User: What is the target?

Expert: It is an immunity protein from a Maribacter contact-dependent growth inhibition system, or possibly one domain of it. The structures and binding effects discussed here are all computed, and none are measured.

User: Here are the target and an 82-residue minibinder.

Target: MKKSIGTYQLGEIIIIHPKKGTESVAVLAEPIYQLNIKESPSKIGSIIRRCIEAYIDGDERYDKEKWKKVNDPLVKLTGLKNSNEFFKNVLNPQVVLINGVIHFCPRENHGIKKGFKKTDYPNIELDYSNATDEDLGNALLKALELSSIK

Starting binder: SAAEKELPERLIDLLLILEQAAKSRRDRRRARRYRRDVKKGKISAKRLLDDRDFARLAKRVSKDDEPLQDRIQSVMMFAASI

Backbone model:
């Protein structure tokens, strides 16, 4: 059983959102949460848990218009010019729950063409059923710290 | 256009990655067949990316592989932009 969420840092803002399944891959779903990086780890963790538990498996078919606009809510939230401006400027650790273990994977942002790549740092892994909100928040903050923009 | 010529190349690369990631012999053979058919022009890249059997193959192969899901989404978004 797998559930994933989107997590980003843009400047002093942390953005966290659930995902939903489609016929092919999981995509951004609402609601999208915006937090300050100085927010308490417990609050950040509560949002992580809310987004994980809001994951909706499904088979919706995305047509060209939906694929074209799939990340537009992130652009609108931030007020940036377009999605390329968003993705070239963010830290974007990977966060996924697989078989009861939540993984926080730091990533390197190599720009629009090369995308996000794993670092040499190990994933931060927590037993989801025993993790507190504070544990989840601290794990994300650590994964963000280990992520980079190259 | 240069973008329209780039899409088949990106899909061919993705299909090789899907073949390598597939856990079942059936899914590996299907990815290989799709890759061959796109390379030979038997199916256009846009047509394959619209195909439901392809979407289901991509879902099965990538369900526990978040980097692969990101790559699939990138190809879908690229195709939609042209």
């Amino acid at each position: 059983m797998k559930k994933s969420i989107g997590t980003y840092q843009l400047g002093e803002i942390i953005i966290i959102h659930p995902k939903k399944g489609t016929e092919s891959v999981a995509v951004l779903a609402e609601p999208i949460y915006q937090l300050n990086i100085k927010e308490s780890p417990s609050k950040i963790g509560s949002i992580i848990r809310r987004c994980i538990e809001a994951y909706i498996d499904g088979d919706e078919r995305y047509d060209k218009e939906k694929w074209k606009k799939v990340n537009d809510p992130l652009v609108k939230l931030t007020g940036l010019k377009n999605s390329n401006e968003f993705f070239k400027n963010v830290l974007n650790p990977q966060v996924v729950l697989i078989n009861g273990v939540i993984h926080f994977c730091p990533r390197e942002n190599h720009g629009i063409k090369k995308g996000f790549k794993k670092t040499d740092y190990p994933n931060i892994e927590l037993d989801y059923s025993n993790a507190t909100d504070e544990d989840l928040g601290n794990a994300l903050l650590k994964a963000l710290e280990l992520s980079s923009i190259k | 256009s240069a973008a329209e010529k780039e899409l088949p190349e990106r899909l061919i690369d993705l299909l090789l990655i899907l073949e390598q990631a597939a856990k079942s012999r059936r899914d590996r053979r299907r990815a290989r067949r799709y890759r061959r058919d796109v390379k030979k022009g038997k199916i256009s890249a846009k047509r394959l990316l619209d195909d439901r059997d392809f979407a289901r193959l991509a879902k099965r192969v990538s369900k526990d592989d978040e980097p692969l899901q990101d790559r699939i989404q990138s190809v879908m978004m690229f195709a939609a932009s042209i």

Where do they meet?

Expert: The target offers a loop around Glu23 and Val25, a helix bearing Trp67, and basic residues including Lys2 and Arg107. Binder helix 4 faces Glu23, while helix 5 runs past Arg107, Val25 and Trp67. Each trial makes substitutions in the parent, the best binder so far, and is compared with it.

User: What does Met76Gln do?

Expert: It ranks far worse. Met76 in helix 5 lies against target Trp67, and with the more polar glutamine, no reliable complex is predicted. This parent may depend on that nonpolar contact.

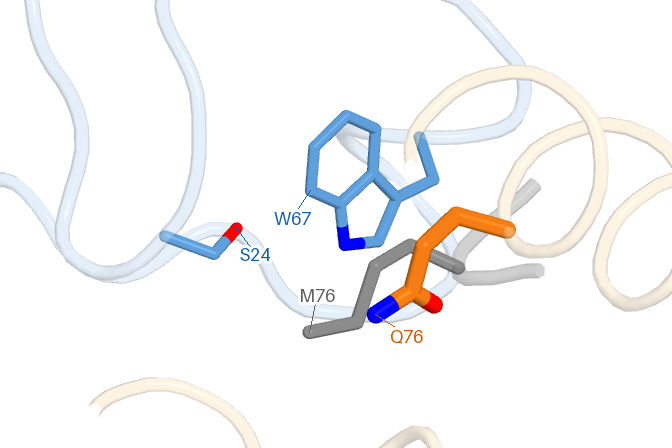
Met76Gln near target Ser24 and Trp67, with the old side chain gray, the new one orange and target residues blue. Only one of the repeated predictions is pictured each time, with dashes for its possible hydrogen bonds; the description keeps to bonds found in a majority of the models.

User: And Pro67Ser, also in helix 5?

Expert: Predicted binding is greatly improved, and this becomes the parent. Proline grazes target Gln94, and serine only grazes Gln94 and Arg107. Elsewhere, binder Arg56 gains a salt bridge to target Glu23. Serine's own contacts explain little, but replacing proline restores a backbone NH and may let the helix settle differently.

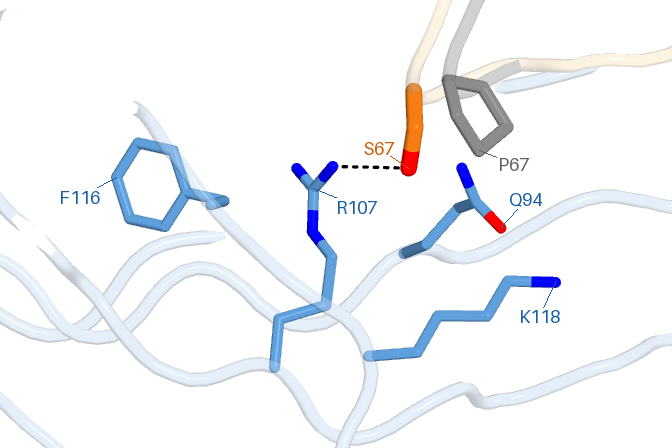
Pro67Ser with target Gln94, Arg107, Phe116 and Lys118.

User: How about Arg52Tyr/Arg71Trp/Gln73Tyr?

Expert: That is a much poorer predicted binder. Tyr52 touches target Glu23 but cannot keep arginine's salt bridge, and Trp71 finds no lasting partner where arginine brushed target Lys114. Tyr73 adds target Val25, Val27 and Asn71 to glutamine's Trp67 contact. Binder Arg56 also loses its bridge, so lost charge pairing may outweigh the added packing.

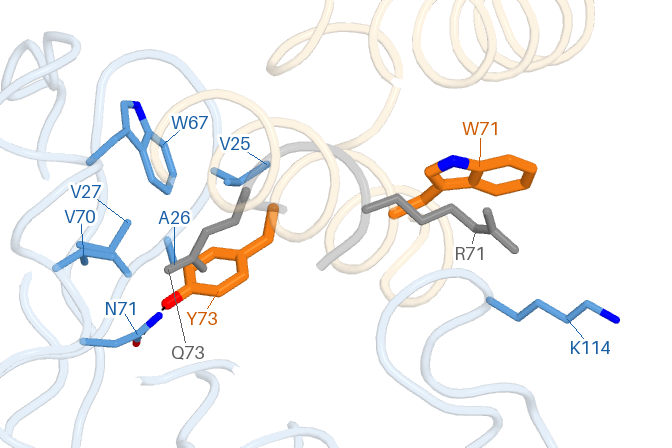
Gln73Tyr and Arg71Trp with target Val25, Val27, Trp67, Asn71 and Lys114.

User: What about Lys63Ala/Glu66Gly/Met76Gln?

Expert: It ranks better and is carried forward. Ala63 keeps the backbone hydrogen bond to target Lys2 while removing a nearby positive charge. Gly66 gives up glutamate's salt bridges to target Lys2 and Lys19, but binder Asp64 now pairs with Lys2, and Ser67 bonds to the backbone of target Phe116. Gln76 touches and hydrogen-bonds to target Trp67. It hurt alone in the starting design, so context seems to matter, and no single substitution can take the credit.

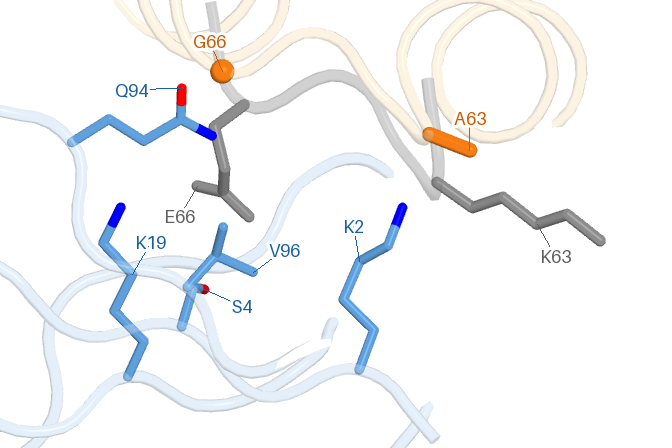
Glu66Gly and Lys63Ala with target Lys2, Ser4, Lys19, Gln94 and Val96.

User: What happens with Gln73Asn?

Expert: It is expected to hurt. The shorter amide still meets target Trp67 and adds a hydrogen bond to the backbone of target Ala26. The contacts don't explain the decline, though glutamine's reach may fit better.

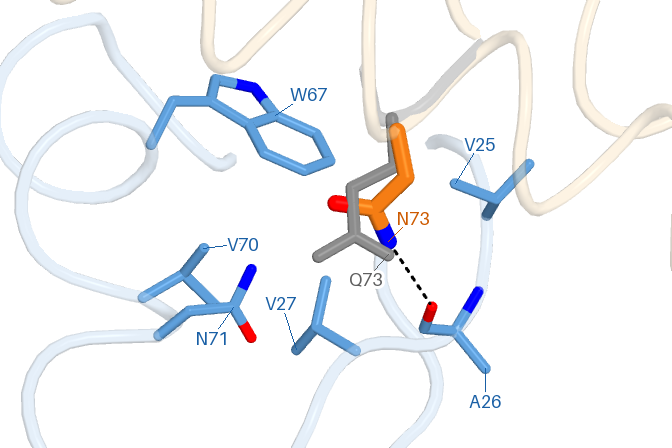
Gln73Asn with target Ala26, Trp67 and Asn71.

User: And Arg56Met/Lys59Met/Ala63Glu?

Expert: Predicted binding is sharply reduced, and the binder docks differently. Arg56's salt bridge to target Glu23 and Lys59's hydrogen bond to the Thr22 backbone disappear. Both methionines reach target Tyr62, and Glu63 trades the bond to target Lys2 for contact with Val25. Those polar links may help position helix 4.

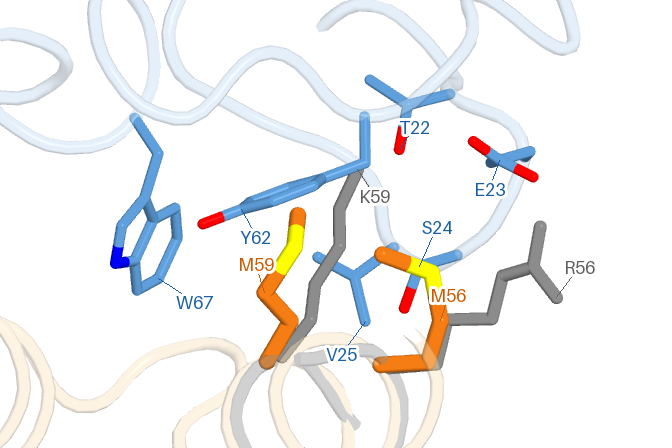
Lys59Met and Arg56Met with target Thr22, Glu23 and Tyr62, the old binder overlaid on the new pose.

User: How does Glu6Tyr/Arg52Asn fare?

Expert: It ranks far worse. In helix 1, Glu6 pairs with target Lys113, whereas tyrosine makes no persistent contact. Asn52 hydrogen-bonds to target Arg61 in place of arginine's pairing with Glu23. Either missing salt bridge could be responsible.

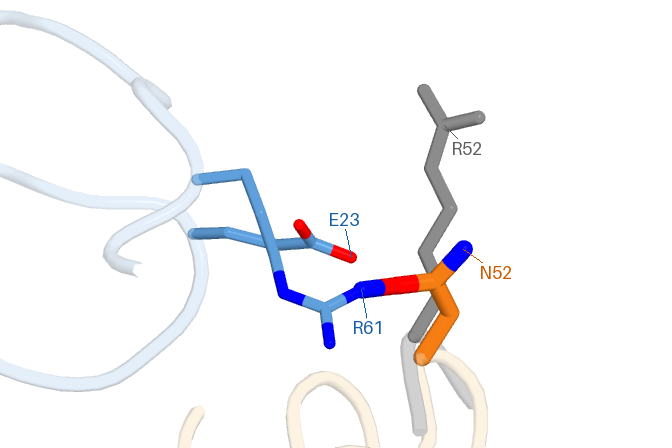
Arg52Asn with target Glu23 and Arg61.

User: What does Gln73Phe do?

Expert: The variant is predicted to bind much more weakly. The ring extends glutamine's Trp67 contact to target Val25, Val27, Val70 and Asn71, but binder Met77 loses its hold on the last two. Although the surroundings are largely hydrophobic, a rigid ring may crowd out its neighbor.

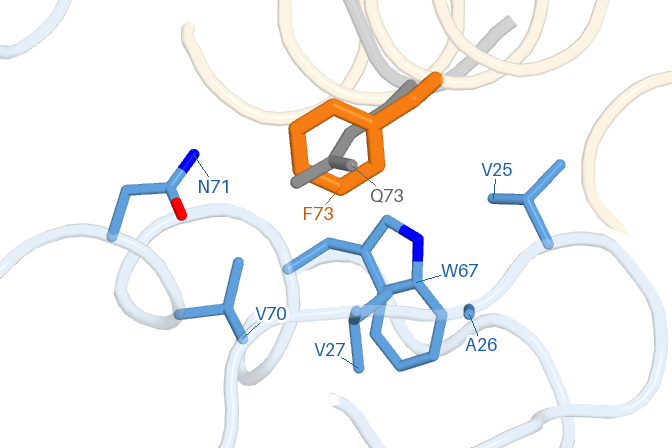
Gln73Phe with target Val25, Val27, Trp67, Val70 and Asn71.

User: And Glu6Ala/Lys59His/Ser67Met?

Expert: This is a far poorer predicted binder. Ala6 loses the salt bridge to target Lys113, and His59 lies along target Glu23 and Ser24 without lysine's bond to Thr22. Met67 rests against target Arg107, Lys117 and Lys118, replacing serine's hydrogen bonds to Arg107 and Phe116. Nonspecific contact probably compensates poorly for these polar links.

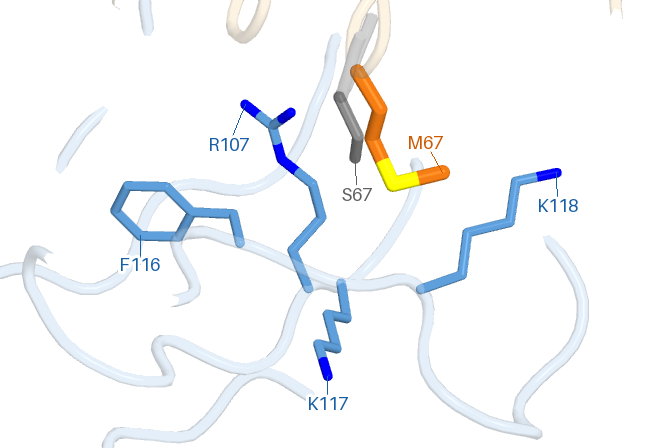
Ser67Met with target Arg107, Phe116, Lys117 and Lys118.

User: What about Arg52Ile alone?

Expert: It ranks far worse, with no dependable placement of the binder. Arginine lies along target Glu23 and pairs with its charge, which the short, nonpolar isoleucine cannot do. This lone substitution suggests that the salt bridge is an anchor.

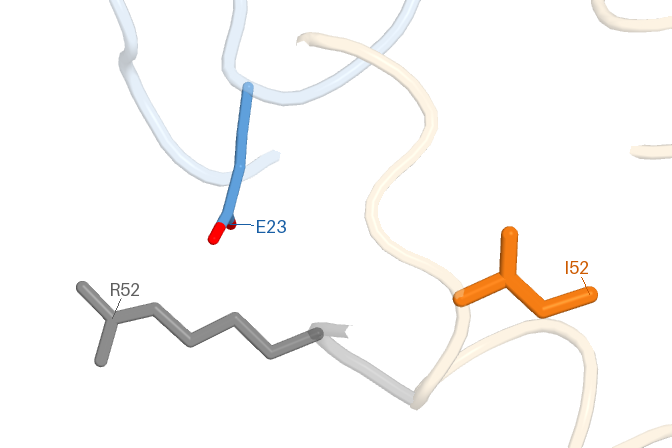
Arg52Ile with target Glu23, the variant overlaid on the earlier design's pose.

User: And Gln69Asn, in helix 5?

Expert: Predicted binding is reduced. Asparagine keeps the contact with target Val25 and adds a bond to the Ala26 backbone. Other polar links form, but binder Arg56 and Asp64 lose their salt bridges to target Glu23 and Lys2. The shorter side chain may pull the binder into a less favorable fit.

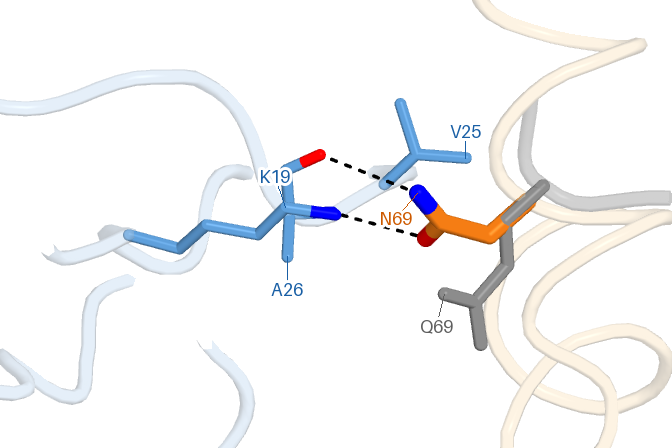
Gln69Asn with target Lys19, Val25 and Ala26.

User: How about Ala55Asn/Asp70Thr/Gln73Leu?

Expert: The combination is expected to hurt badly, and its binding arrangement is uncertain. In the parent, Ala55 nestles against target Glu23 and Ser24, Asp70 pairs with Arg107, and Gln73 meets Trp67. Added bulk, lost charge and the missing amide could each contribute.

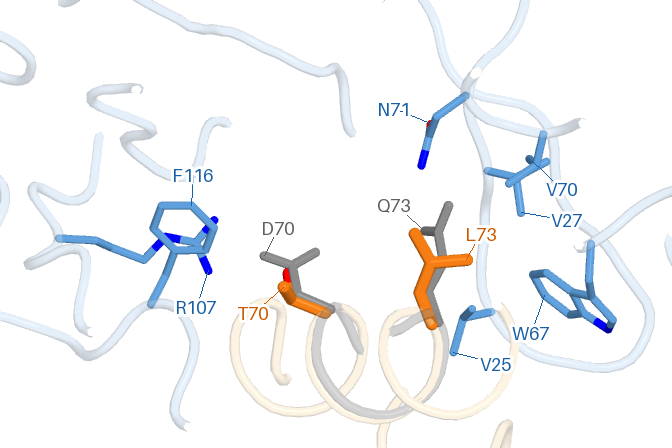
Gln73Leu and Asp70Thr with target Trp67 and Arg107, the variant overlaid on the earlier design's pose.

User: What comes of Gly66Asp/Ser67Asp/Gln76Phe?

Expert: It ranks worse. Asp66 pairs with target Lys2, which glycine does not reach, and Asp67 pairs with Arg107 but loses serine's bond to Phe116. Phe76 touches target Ser24 and Trp67 without glutamine's hydrogen bond. Binder Asp64 and Arg56 lose their salt bridges, so the new pairs may simply replace existing ones.

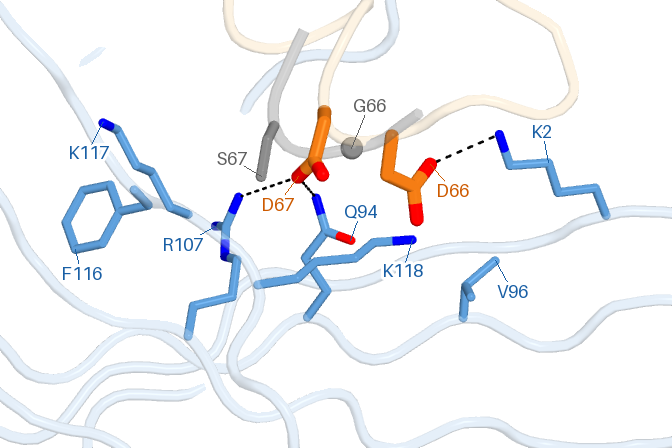
Ser67Asp and Gly66Asp with target Lys2, Gln94, Arg107 and Phe116.

User: And Arg56Lys?

Expert: Predicted binding is essentially unchanged, and the parent stays. Lysine keeps the charge but only skims target Glu23, where arginine forms a salt bridge. That bridge therefore appears dispensable, at least while the position stays positive.

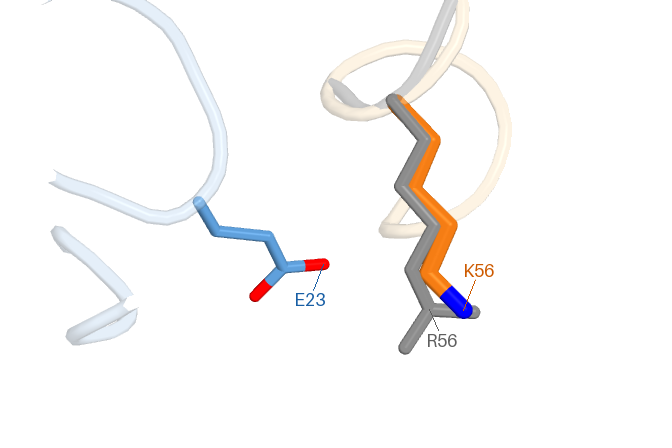
Arg56Lys with target Glu23.

User: What does Gln76Asn/Met77Val do?

Expert: It is a better predicted binder and becomes the parent. Asn76 stays against target Trp67 without glutamine's hydrogen bond, while Val77 meets Trp67 instead of methionine's partners, target Val70 and Asn71. Smaller side chains may seat helix 5 more snugly, though their separate effects are unknown.

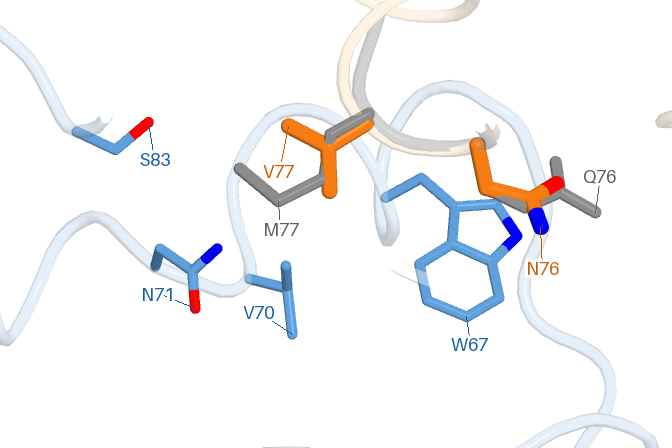
Met77Val and Gln76Asn with target Trp67, Val70 and Asn71.

User: And Lys59Met/Ile72Arg/Gln73Leu?

Expert: That ranks far worse and yields no trustworthy complex. The parent's Lys59 and Gln73 hydrogen-bond to target Thr22 and Asn71 respectively, which their nonpolar replacements cannot do. Arg72 also puts a charge where isoleucine covers target Val25. Any of these could unsettle the interface.

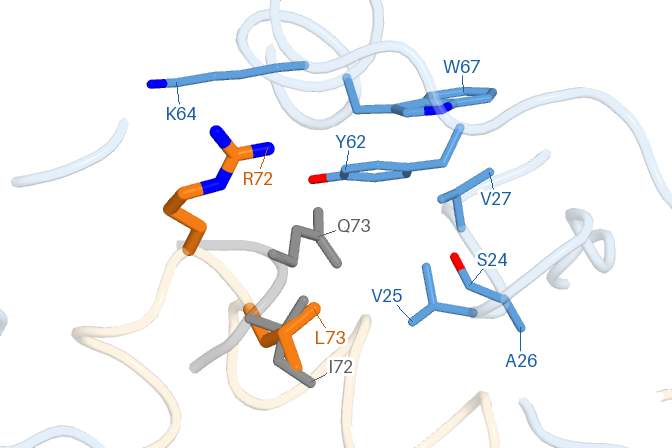
Gln73Leu and Ile72Arg with target Val25, Val27 and Trp67.

User: How does Arg52Phe/Arg56Val/Asp64Glu fare?

Expert: It is predicted to bind more weakly. Phe52 still touches target Glu23 and Val56 grazes it, but both salt bridges are gone. In the loop before helix 5, Glu64 only brushes target Lys2, despite keeping aspartate's charge. Lost charge pairing is the likely cost.

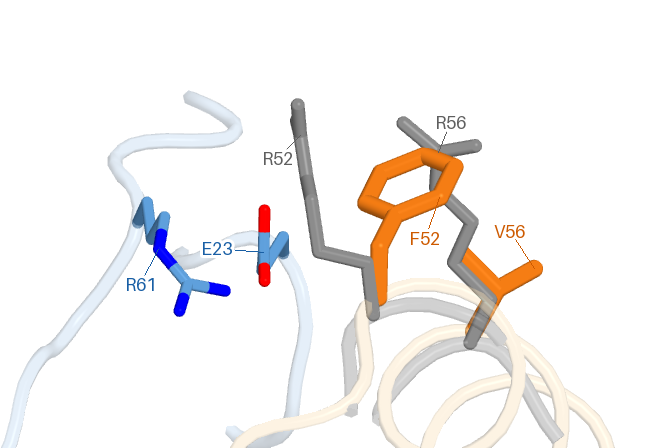
Arg52Phe and Arg56Val with target Glu23 and Arg61.

User: What about Asp70Tyr/Gln73Glu/Ala80Ser?

Expert: Predicted binding is greatly reduced. Tyr70 exchanges the salt bridge to target Arg107 for contact with Phe87, Gly115 and Phe116. Glu73 keeps glutamine's partners, and Ser80 keeps alanine's while adding a bond to the backbone of target Lys68. Losing Asp70 is a plausible cause, but binder Ala55 and Arg56 also lose contacts.

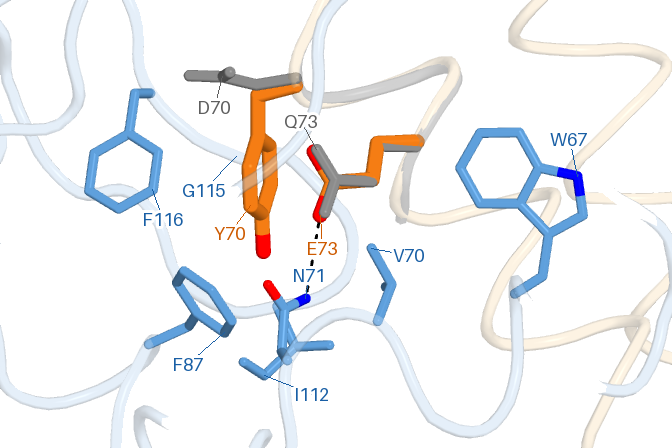
Gln73Glu and Asp70Tyr with target Trp67, Asn71, Phe87 and Phe116.

User: And Ala63Met/Gln69Phe?

Expert: It ranks far worse. Met63 retains the backbone bond to target Lys2, and Phe69 meets Val25 as glutamine does. However, binder Asp64 loses its salt bridge, and Ala55 and Arg56 lose packing against the target's Glu23 loop. The extra bulk may shift the binder, despite new backbone bonds elsewhere.

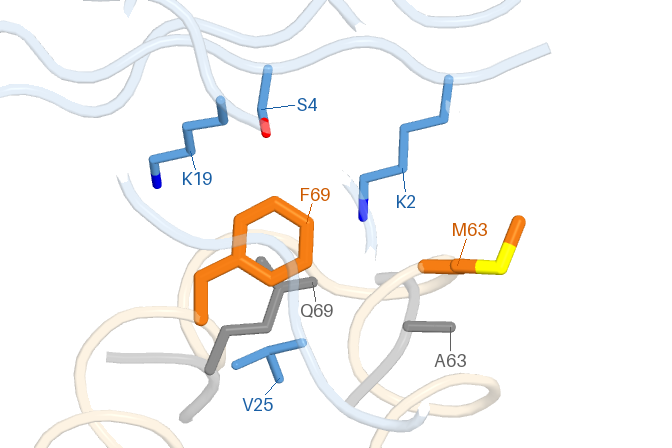
Gln69Phe and Ala63Met with target Lys2, Ser4, Lys19 and Val25.

User: Which design is best overall?

Expert: The one carrying Lys63Ala/Glu66Gly/Pro67Ser/Met76Asn/Met77Val. It ranks far better than the start, and its interface is predicted with confidence.

Final binder: SAAEKELPERLIDLLLILEQAAKSRRDRRRARRYRRDVKKGKISAKRLLDDRDFARLAKRVSADDGSLQDRIQSVNVFAASI

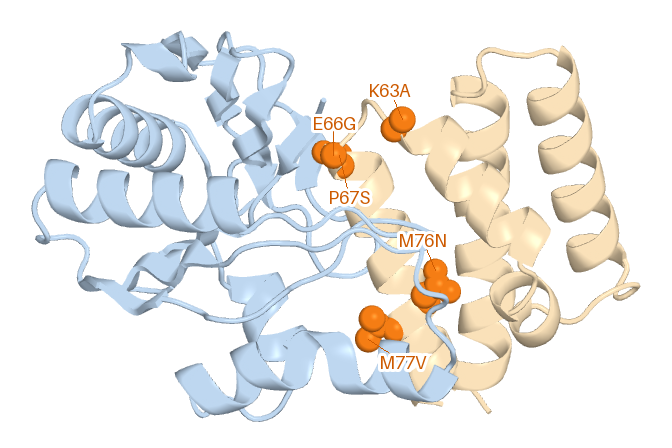
The final complex, with the target pale blue, the binder pale orange and side chains that differ from the start as orange spheres.

User: What does this target want from a binder?

Expert: Against the Glu23 loop, the predictions favor arginine at binder position 52 and lysine at 59, with either at 56. On the target's basic side, they favor Asp64 facing Lys2, Asp70 facing Arg107, and serine rather than proline at 67, where it bonds to Arg107 and Phe116. Binder Glu6 adds a pairing with target Lys113.

In helix 5, they favor Gln69 and Ile72 over target Val25, then Gln73 and the compact Asn76, Val77 and Ala80 around target Trp67. Lone substitutions support positions 52, 67, 69 and 73 most directly, while most other preferences rest on grouped changes.

They argue against neutralizing Arg52, shortening either glutamine, or putting a ring at 73. Extra contacts often accompany poorer predicted binding, so check what each new side chain displaces.